Nanobody variants against Streptomyces acyl carrier protein

Target, acyl carrier protein from Streptomyces: MTAYDTLKKIFVDDLKVPDDLIAPDATLKDIEFDSLALVELTVILERDLGVEIHEDELKELATLGDMARLVDERVAQAHA

Starting nanobody, numbered sequentially along the chain: DVQLVESGGGLVQPGGSLRLSCAASGFTSDNYVLSWFRQAPGKEREFIGAILRRVGLIYYADSEKGRFTISRDNSKNTLYLQMNSLRPEDTAVYYCAAEVLTGRRSRDSPDYWGQGTLVTVSS

A model of the two together, with the target as the first chain:
């Protein structure tokens, strides 16, 4: 399972984002994320993936694909 | 008690393939990382790749060029390393390792190590 697929499961299962809004080129606005959703995402990422990513870093990403690349990099750095 | 047991090592010709197994047991939760490392003679231990057991995320070292594939057995806590197009420089002891995730922050190194399985790539 890829980092993108993992994020998609978190969005759908934990954050209740409609599946049809999620695509690699989607933006945070496209999936209707607010500041609370970003904070909840950071908590889940630390809990389940063991990575510390701040909401400020997430806000600056253009797409969900970019977010998946960041997560992939941080997981490798944290657990290699 | 956590135990990691590697198997599947042996002698293989260059260009050949080999599948390593790591049987994991004794974990109290599914929130842990299982990883493969290797150590060639006279070299430092090198990360190959890993899986996050709970979420199923698989990731590889930046230096990995796609010859190795990590997978798992859905009915068992077994991690596999499929190695293709093997070269003499892949000769090493291959280790399975585990890091337990506590929900705080990542650790610097794995918590548990297996004994290793020797892979020799030679004519």
């Amino acid at each position: 399972m890829t980092a993108y697929d993992t994020l998609k499961k978190i969005f759908v299962d934990d954050l209740k984002v409609p599946d049809d809004l999620i695509a690699p080129d989607a933006t945070l606005k496209d999936i209707e994320f607010d500041s609370l959703a970003l904070v909840e995402l950071t908590v889940i990422l630390e809990r389940d993936l063991g990575v510390e990513i701040h909401e400020d870093e997430l806000k600056e990403l253009a797409t969900l694909g970019d977010m998946a690349r960041l997560v992939d990099e941080r997981v490798a750095q944290a657990h290699a | 008690d956590v135990q990691l047991v590697e198997s599947g090592g042996g002698l293989v010709q260059p260009g050949g393939s080999l599948r390593l197994s790591c049987a994991a047991s004794g974990f109290t939760s599914d929130n842990y990382v299982l990883s493969w490392f290797r150590q060639a003679p006279g070299k430092e231990r090198e990360f190959i790749g890993a899986i996050l057991r709970r979420v199923g995320l698989i990731y590889y070292a930046d230096s990995e060029k796609g010859r190795f594939t990590i997978s798992r057995d859905n009915s068992k806590n077994t991690l596999y390393l499929q190695m293709n197009s093997l070269r003499p420089e892949d000769t090493a002891v291959y280790y399975c390792a585990a890091e337990v995730l506590t929900g705080r922050r990542s650790r610097d190194s794995p918590d548990y190590w297996g004994q290793g399985t020797l892979v020799t790539v030679s004519s």

Every structure and every effect on binding described here was computed, not measured.

Design 1. L52I/L57I lowered computed binding relative to the starting nanobody, which remained the reference, meaning the best design so far. In CDR2, L52 had rested against target L49, and L57 against target T2, A3 and V75. With the isoleucines, the nanobody could not be placed reliably. Branching next to the backbone may fit this surface less well, although either swap could have been responsible.

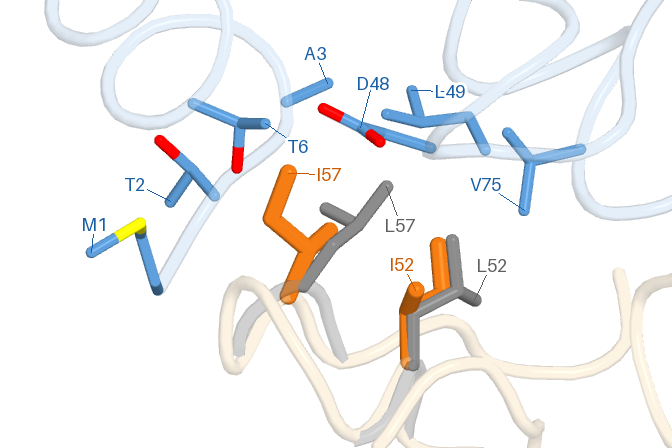
L52I/L57I laid onto the reference pose, with old side chains in gray, new ones in orange and target residues, including T2, A3, L49 and V75, in blue. Here and below, any dashes link polar atoms that lie close in one sampled model; some don't hold up in repeat predictions, and the text doesn't count them.

Design 2. L52Y/R53E/E99R was predicted to be advantageous and became the reference. Y52 kept the contact with target L49, reached V75 and hydrogen-bonded to H79, while binder position 53 had no lasting contact before or after. In CDR3, E99R gave up a hydrogen bond to target H79. Binder F47 shifted from target A80 to H79, binder V55 shifted from target L49 to D48, and binder V33 lost its packing against target H79. The tyrosine's ring and hydroxyl offered a plausible explanation, but that swap was not tested alone.

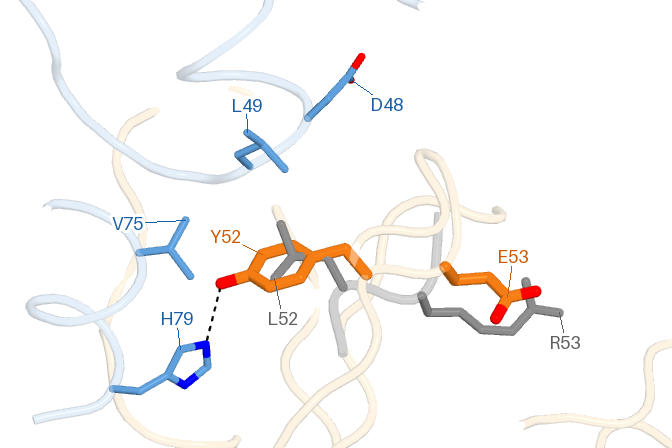
L52Y/R53E with target D48, L49, V75 and H79.

Design 3. With A50S/G56Y, computed binding fell sharply. These CDR2 positions had been marginal, with A50 grazing target H79 and G56 grazing target M1, and the variant gave no dependable complex. Such light contacts did not explain the loss, though the loop may need glycine's small size or backbone freedom.

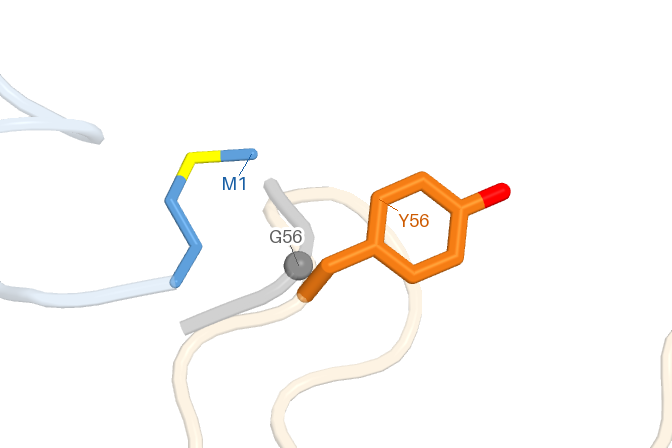
G56Y beside target M1.

Design 4. V33H/R105Y was predicted to be very harmful. V33 in CDR1 had only brushed target H79, and R105 in CDR3 had skimmed target E46, G50 and V51. No convincing binding mode emerged, so crowding by histidine or a lost attraction to target E46 remained guesses.

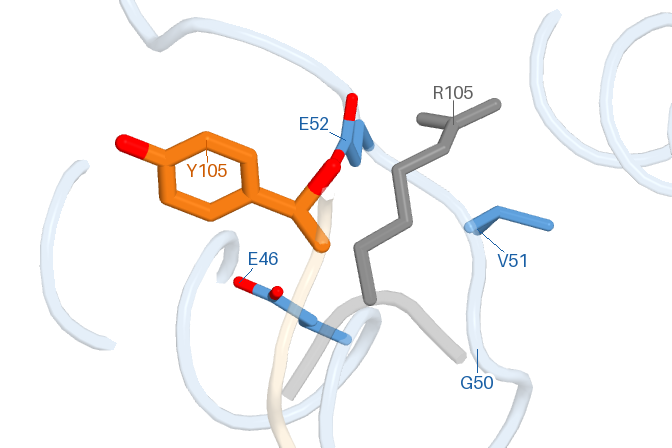
R105Y with target E46, G50, V51 and E52.

Design 5. R54K/L101F sent computed binding far down. In the reference, R54 of CDR2 formed a salt bridge with target D48 while lying near the like-charged target R47, and L101 of CDR3 leaned on target L49. The variant's position on the target was uncertain. Since lysine preserves the charge, the bulkier phenylalanine was a reasonable but unproven suspect.

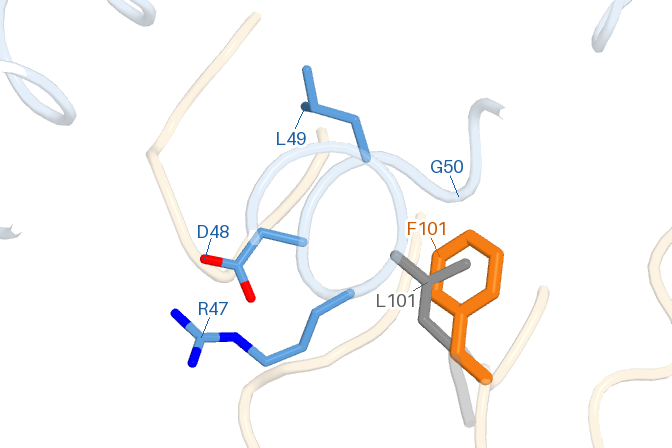
L101F laid onto the reference pose, with target R47, D48, L49 and G50.

Design 6. L57V alone was predicted to be severely damaging. Binder L57 had spanned target T2, L49 and V75, and with valine no reliable complex was found. The shorter, β-branched side chain probably could not bridge this largely nonpolar patch, where separate stretches of the target chain meet.

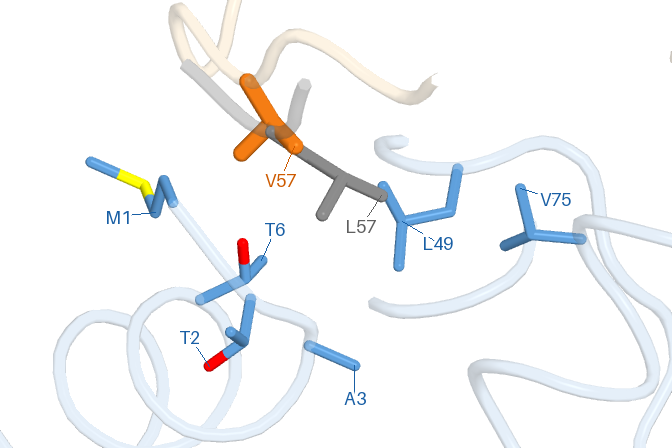
L57V among target T2, A3, T6, L49 and V75.

Design 7. For R54K/G56M/L101E, computed binding dropped steeply, and the nanobody had no clear placement. Lysine could in principle have kept the salt bridge to target D48. However, methionine added bulk beside target M1, and glutamate put a charge where leucine had met the nonpolar target L49, either of which might have contributed.

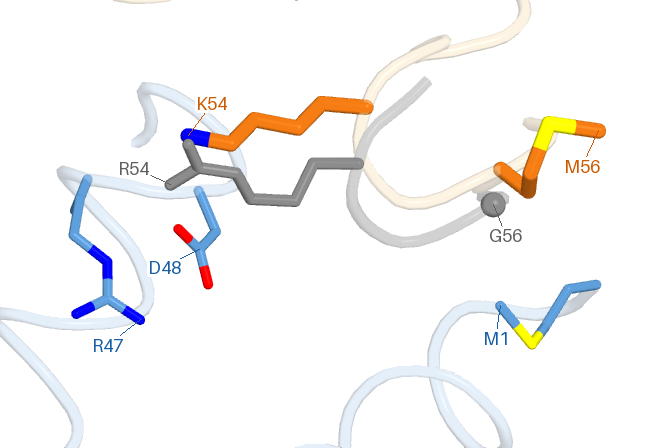
R54K/G56M with target M1, R47 and D48.

Design 8. V33A/Y52L/T102V was strongly harmful in the prediction, leaving no trustworthy complex. It removed the tyrosine that had touched target L49 and V75 and bonded to H79, whereas binder V33 had made little contact and T102 none that persisted. The starting nanobody had docked with leucine at 52, so the other swaps, or those carried from design 2, probably mattered too.

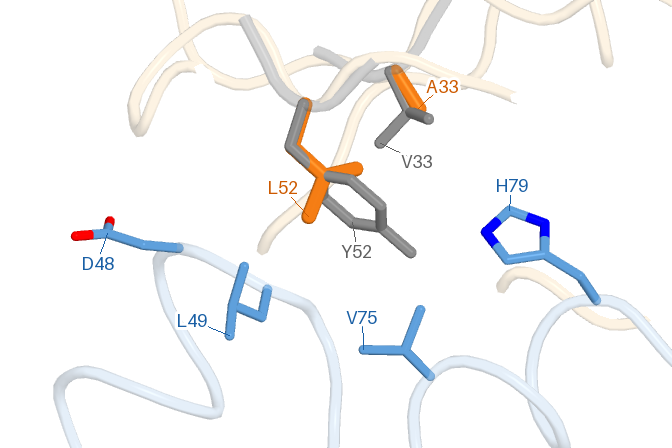
V33A/Y52L laid onto the reference pose, with target D48, L49, V75 and H79.

Design 9. R54K/I58V brought computed binding down. K54 retained the salt bridge to target D48 and packed against that residue, still close to target R47. V58 in CDR2 made the same main-chain hydrogen bond to target M1 as I58 had. The contacts therefore did not account for the decline.

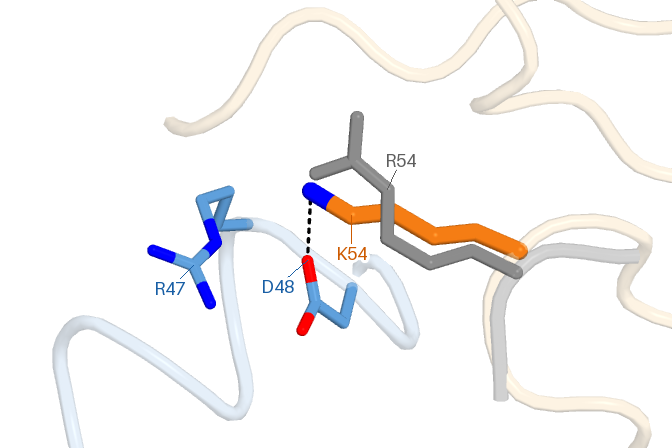
R54K beside target R47 and D48.

Design 10. S35K/G103E was predicted to be tolerated, with binding about unchanged, and was not carried forward. In CDR1, K35 lay against target H79, which serine had hardly reached. In CDR3, E103 lost glycine's faint contact with target R47, and binder L57 also came away from target L49. These small gains and losses may have cancelled out.

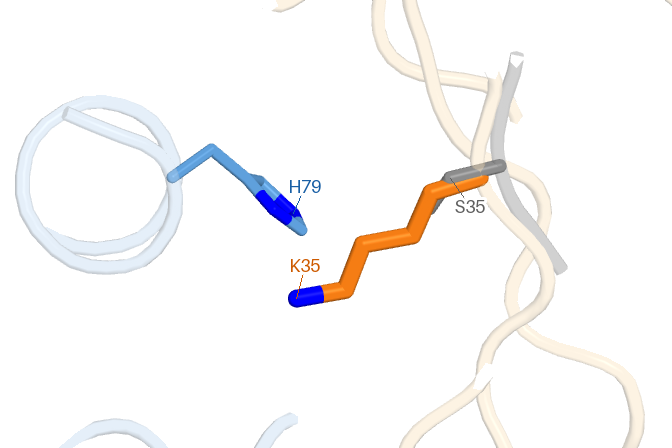
S35K next to target H79.

Design 11. N31F/I58P caused a large fall in computed binding. N31 in CDR1 had hydrogen-bonded to the backbone of target R47, and I58 had paired its own backbone with that of target M1. The variant could not be docked with confidence. Phenylalanine's side chain cannot make asparagine's bond, and proline constrains the backbone and lacks an amide hydrogen, so both anchors may have been lost.

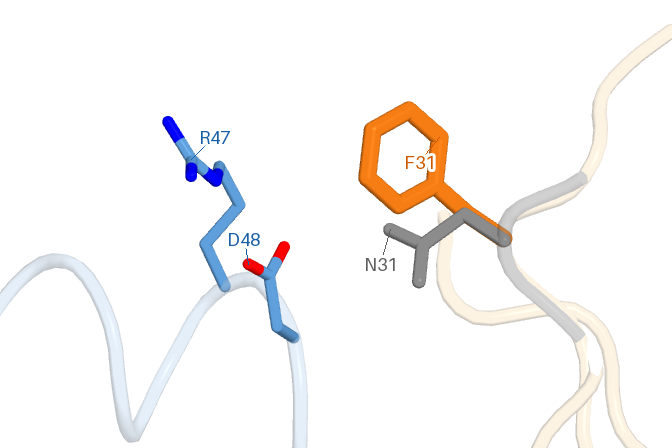
N31F laid onto the reference pose, with target R47 and D48.

Design 12. L57Y raised computed binding, and this design became the reference. Y57 kept leucine's contacts with target T2, L49 and V75, extended to A3 and T6, and hydrogen-bonded to D72. Binder L101 meanwhile lost its packing on target L49. The gain belonged to this single swap, probably because the ring covered more of the patch while its hydroxyl reached an acidic partner.

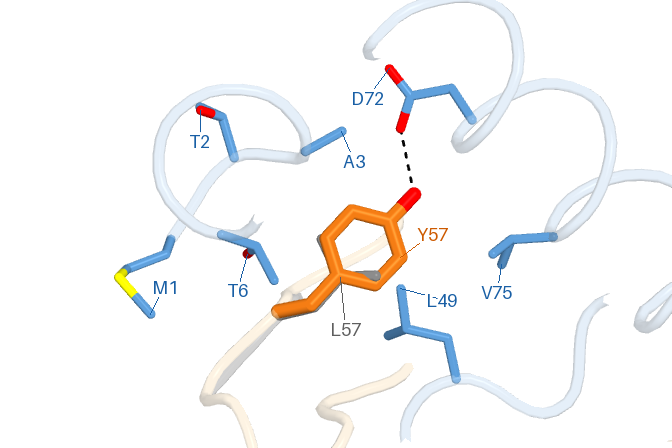
L57Y with target T2, A3, T6, L49, D72 and V75.

Design 13. Y57D/Y59R was predicted to be highly damaging and yielded no credible complex. Y57 had covered the patch around target L49 and V75, while Y59, also in CDR2, had lain along target V75, A76 and H79 on the C-terminal helix. Charged side chains probably suited these surfaces poorly, and the aspartate may also have been repelled by target D72.

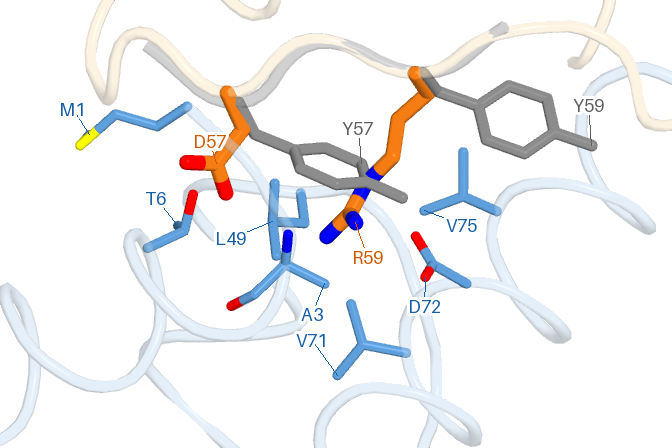
Y57D/Y59R laid onto the reference pose, with target A3, T6, L49, D72 and V75.

Design 14. E53R/R99E was predicted to be helpful and gave the next reference. Both swaps restored starting residues. Neither position held a steady target contact before or after, and binder R54 lost some packing against target D48, so the contacts did not explain the gain. Longer-range electrostatics or loop shape may have been involved. The result also supported the idea that L52Y had driven the advance in design 2.

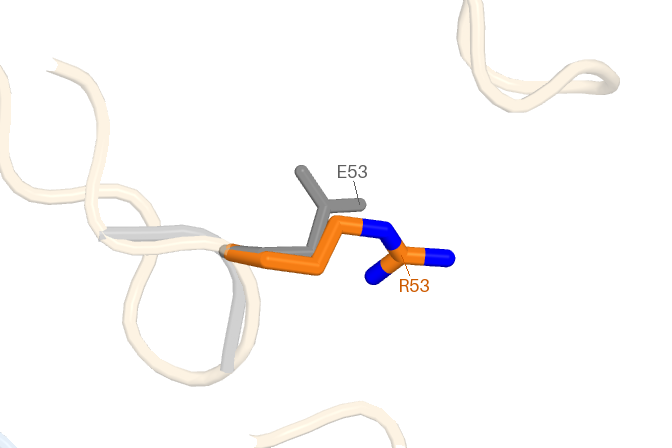
E53R, with no target residue near enough to be drawn.

Design 15. With V55R/Y57K/Y59W, computed binding went down a long way. Binder V55 had nestled against target T6, D48 and L49, alongside the surfaces covered by binder Y57 and Y59. No well-defined complex remained. Long cationic side chains on a largely nonpolar patch were a likely cause, though the effect of the larger tryptophan could not be separated.

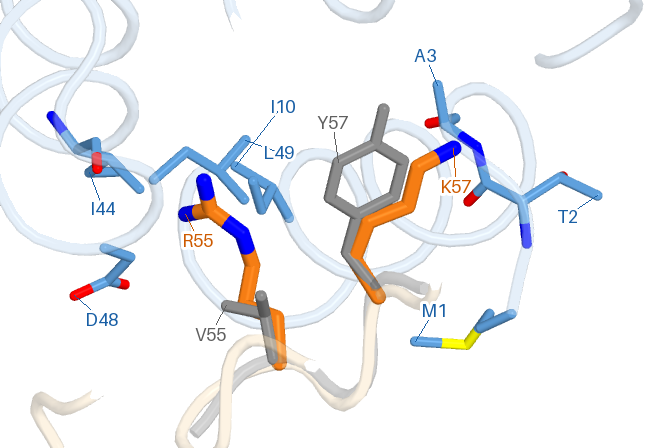
V55R/Y57K laid onto the reference pose, with target T2, A3, I10, I44, D48 and L49.

Design 16. Y52T/Y57I/L101W was very damaging by prediction, and the nanobody's placement became unreliable. In the reference, all three positions touched target L49, L101 having regained that contact. The β-branched replacements probably lacked the reach of the tyrosines, which had bonded to target H79 and D72, and tryptophan may have crowded the same area.

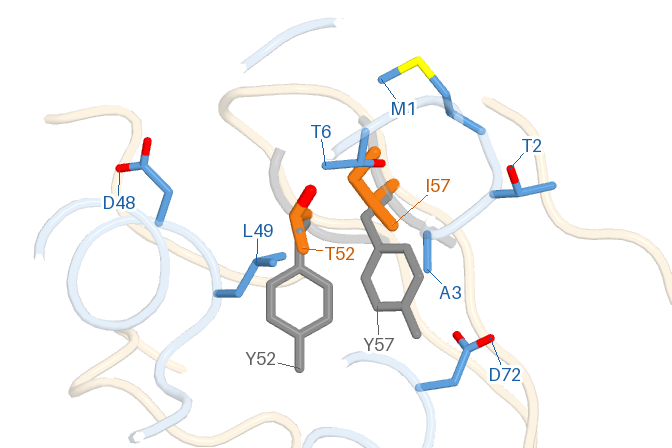
Y52T/Y57I laid onto the reference pose, with target T2, A3, T6, L49 and D72.

Design 17. R54K/D108R moved computed binding up and was kept as the reference. In CDR3, D108 had made no stable contact, whereas R108 packed against target A78 and H79, hydrogen-bonded to the backbone of target G50 and formed a main-chain bond with target A78. K54 preserved the salt bridge to target D48 and added packing there. The new arginine contacts seemed the likelier source of the gain, since no earlier design containing R54K had improved, but D108R was not tested alone.

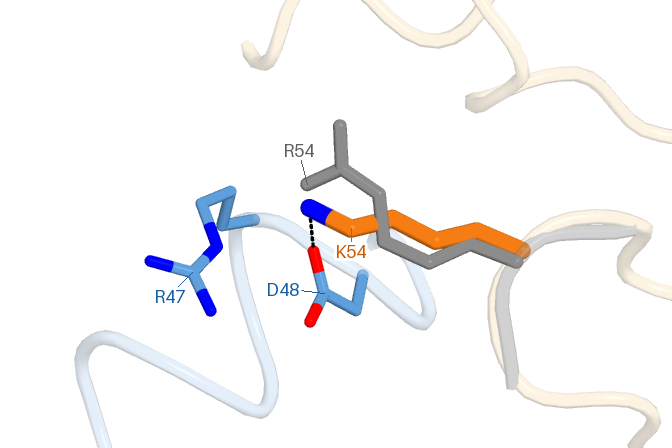
R54K with target R47 and D48.

Design 18. Y57N was predicted to be severely harmful, with no reliable complex. Although asparagine can form hydrogen bonds, it was probably too short and polar to replace a ring that had covered target T2, A3, T6, L49 and V75 while holding a hydroxyl against D72.

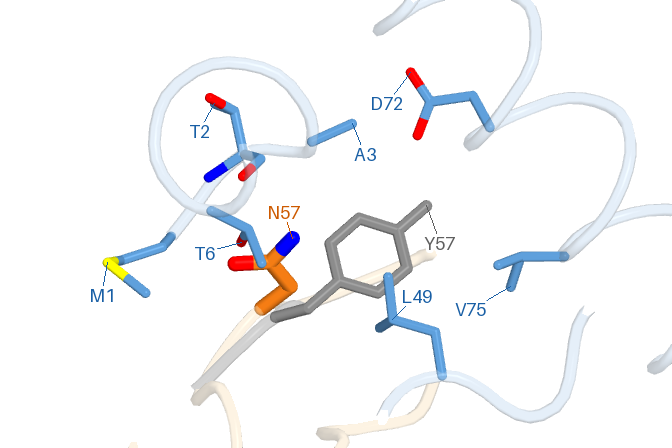
Y57N laid onto the reference pose, with target T2, A3, T6, L49, D72 and V75.

The best design overall was design 17, which differed from the start by L52Y/R54K/L57Y/D108R. Its computed binding was far better than that of the starting nanobody, and its interface was modelled with confidence.

Final sequence: DVQLVESGGGLVQPGGSLRLSCAASGFTSDNYVLSWFRQAPGKEREFIGAIYRKVGYIYYADSEKGRFTISRDNSKNTLYLQMNSLRPEDTAVYYCAAEVLTGRRSRRSPDYWGQGTLVTVSS

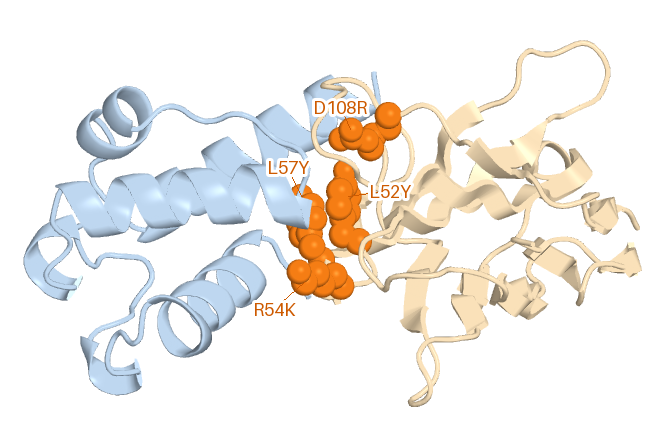
The whole final complex, with the target in pale blue, the binder in pale orange and the side chains that differ from the start as orange spheres.

The predictions favored a binder whose CDR2 covered the nonpolar surface around target L49 and V75 with aromatic rings that could also form hydrogen bonds. The clearest case was binder Y57, bonded to target D72, with less direct support for binder Y52, bonded to target H79. Binder V55 and Y59 completed this packing, and framework F47 also met target H79.

Around that core, the favored design had a positive side chain at binder position 54 facing target D48, with no clear evidence that lysine was better than arginine. It also held the target's backbone, through binder N31 at target R47, binder G56 and I58 at target M1, and binder R108 at target G50 and A78.

The predictions argued most directly against short side chains at binder position 57, whether β-branched or polar. Evidence from combined swaps also cautioned against charges at binder positions 55, 57, 59 and 101, β-branching at 52, added bulk at 56 or 101, and residues at 31 or 58 that could not keep the hydrogen bonds to the target's backbone.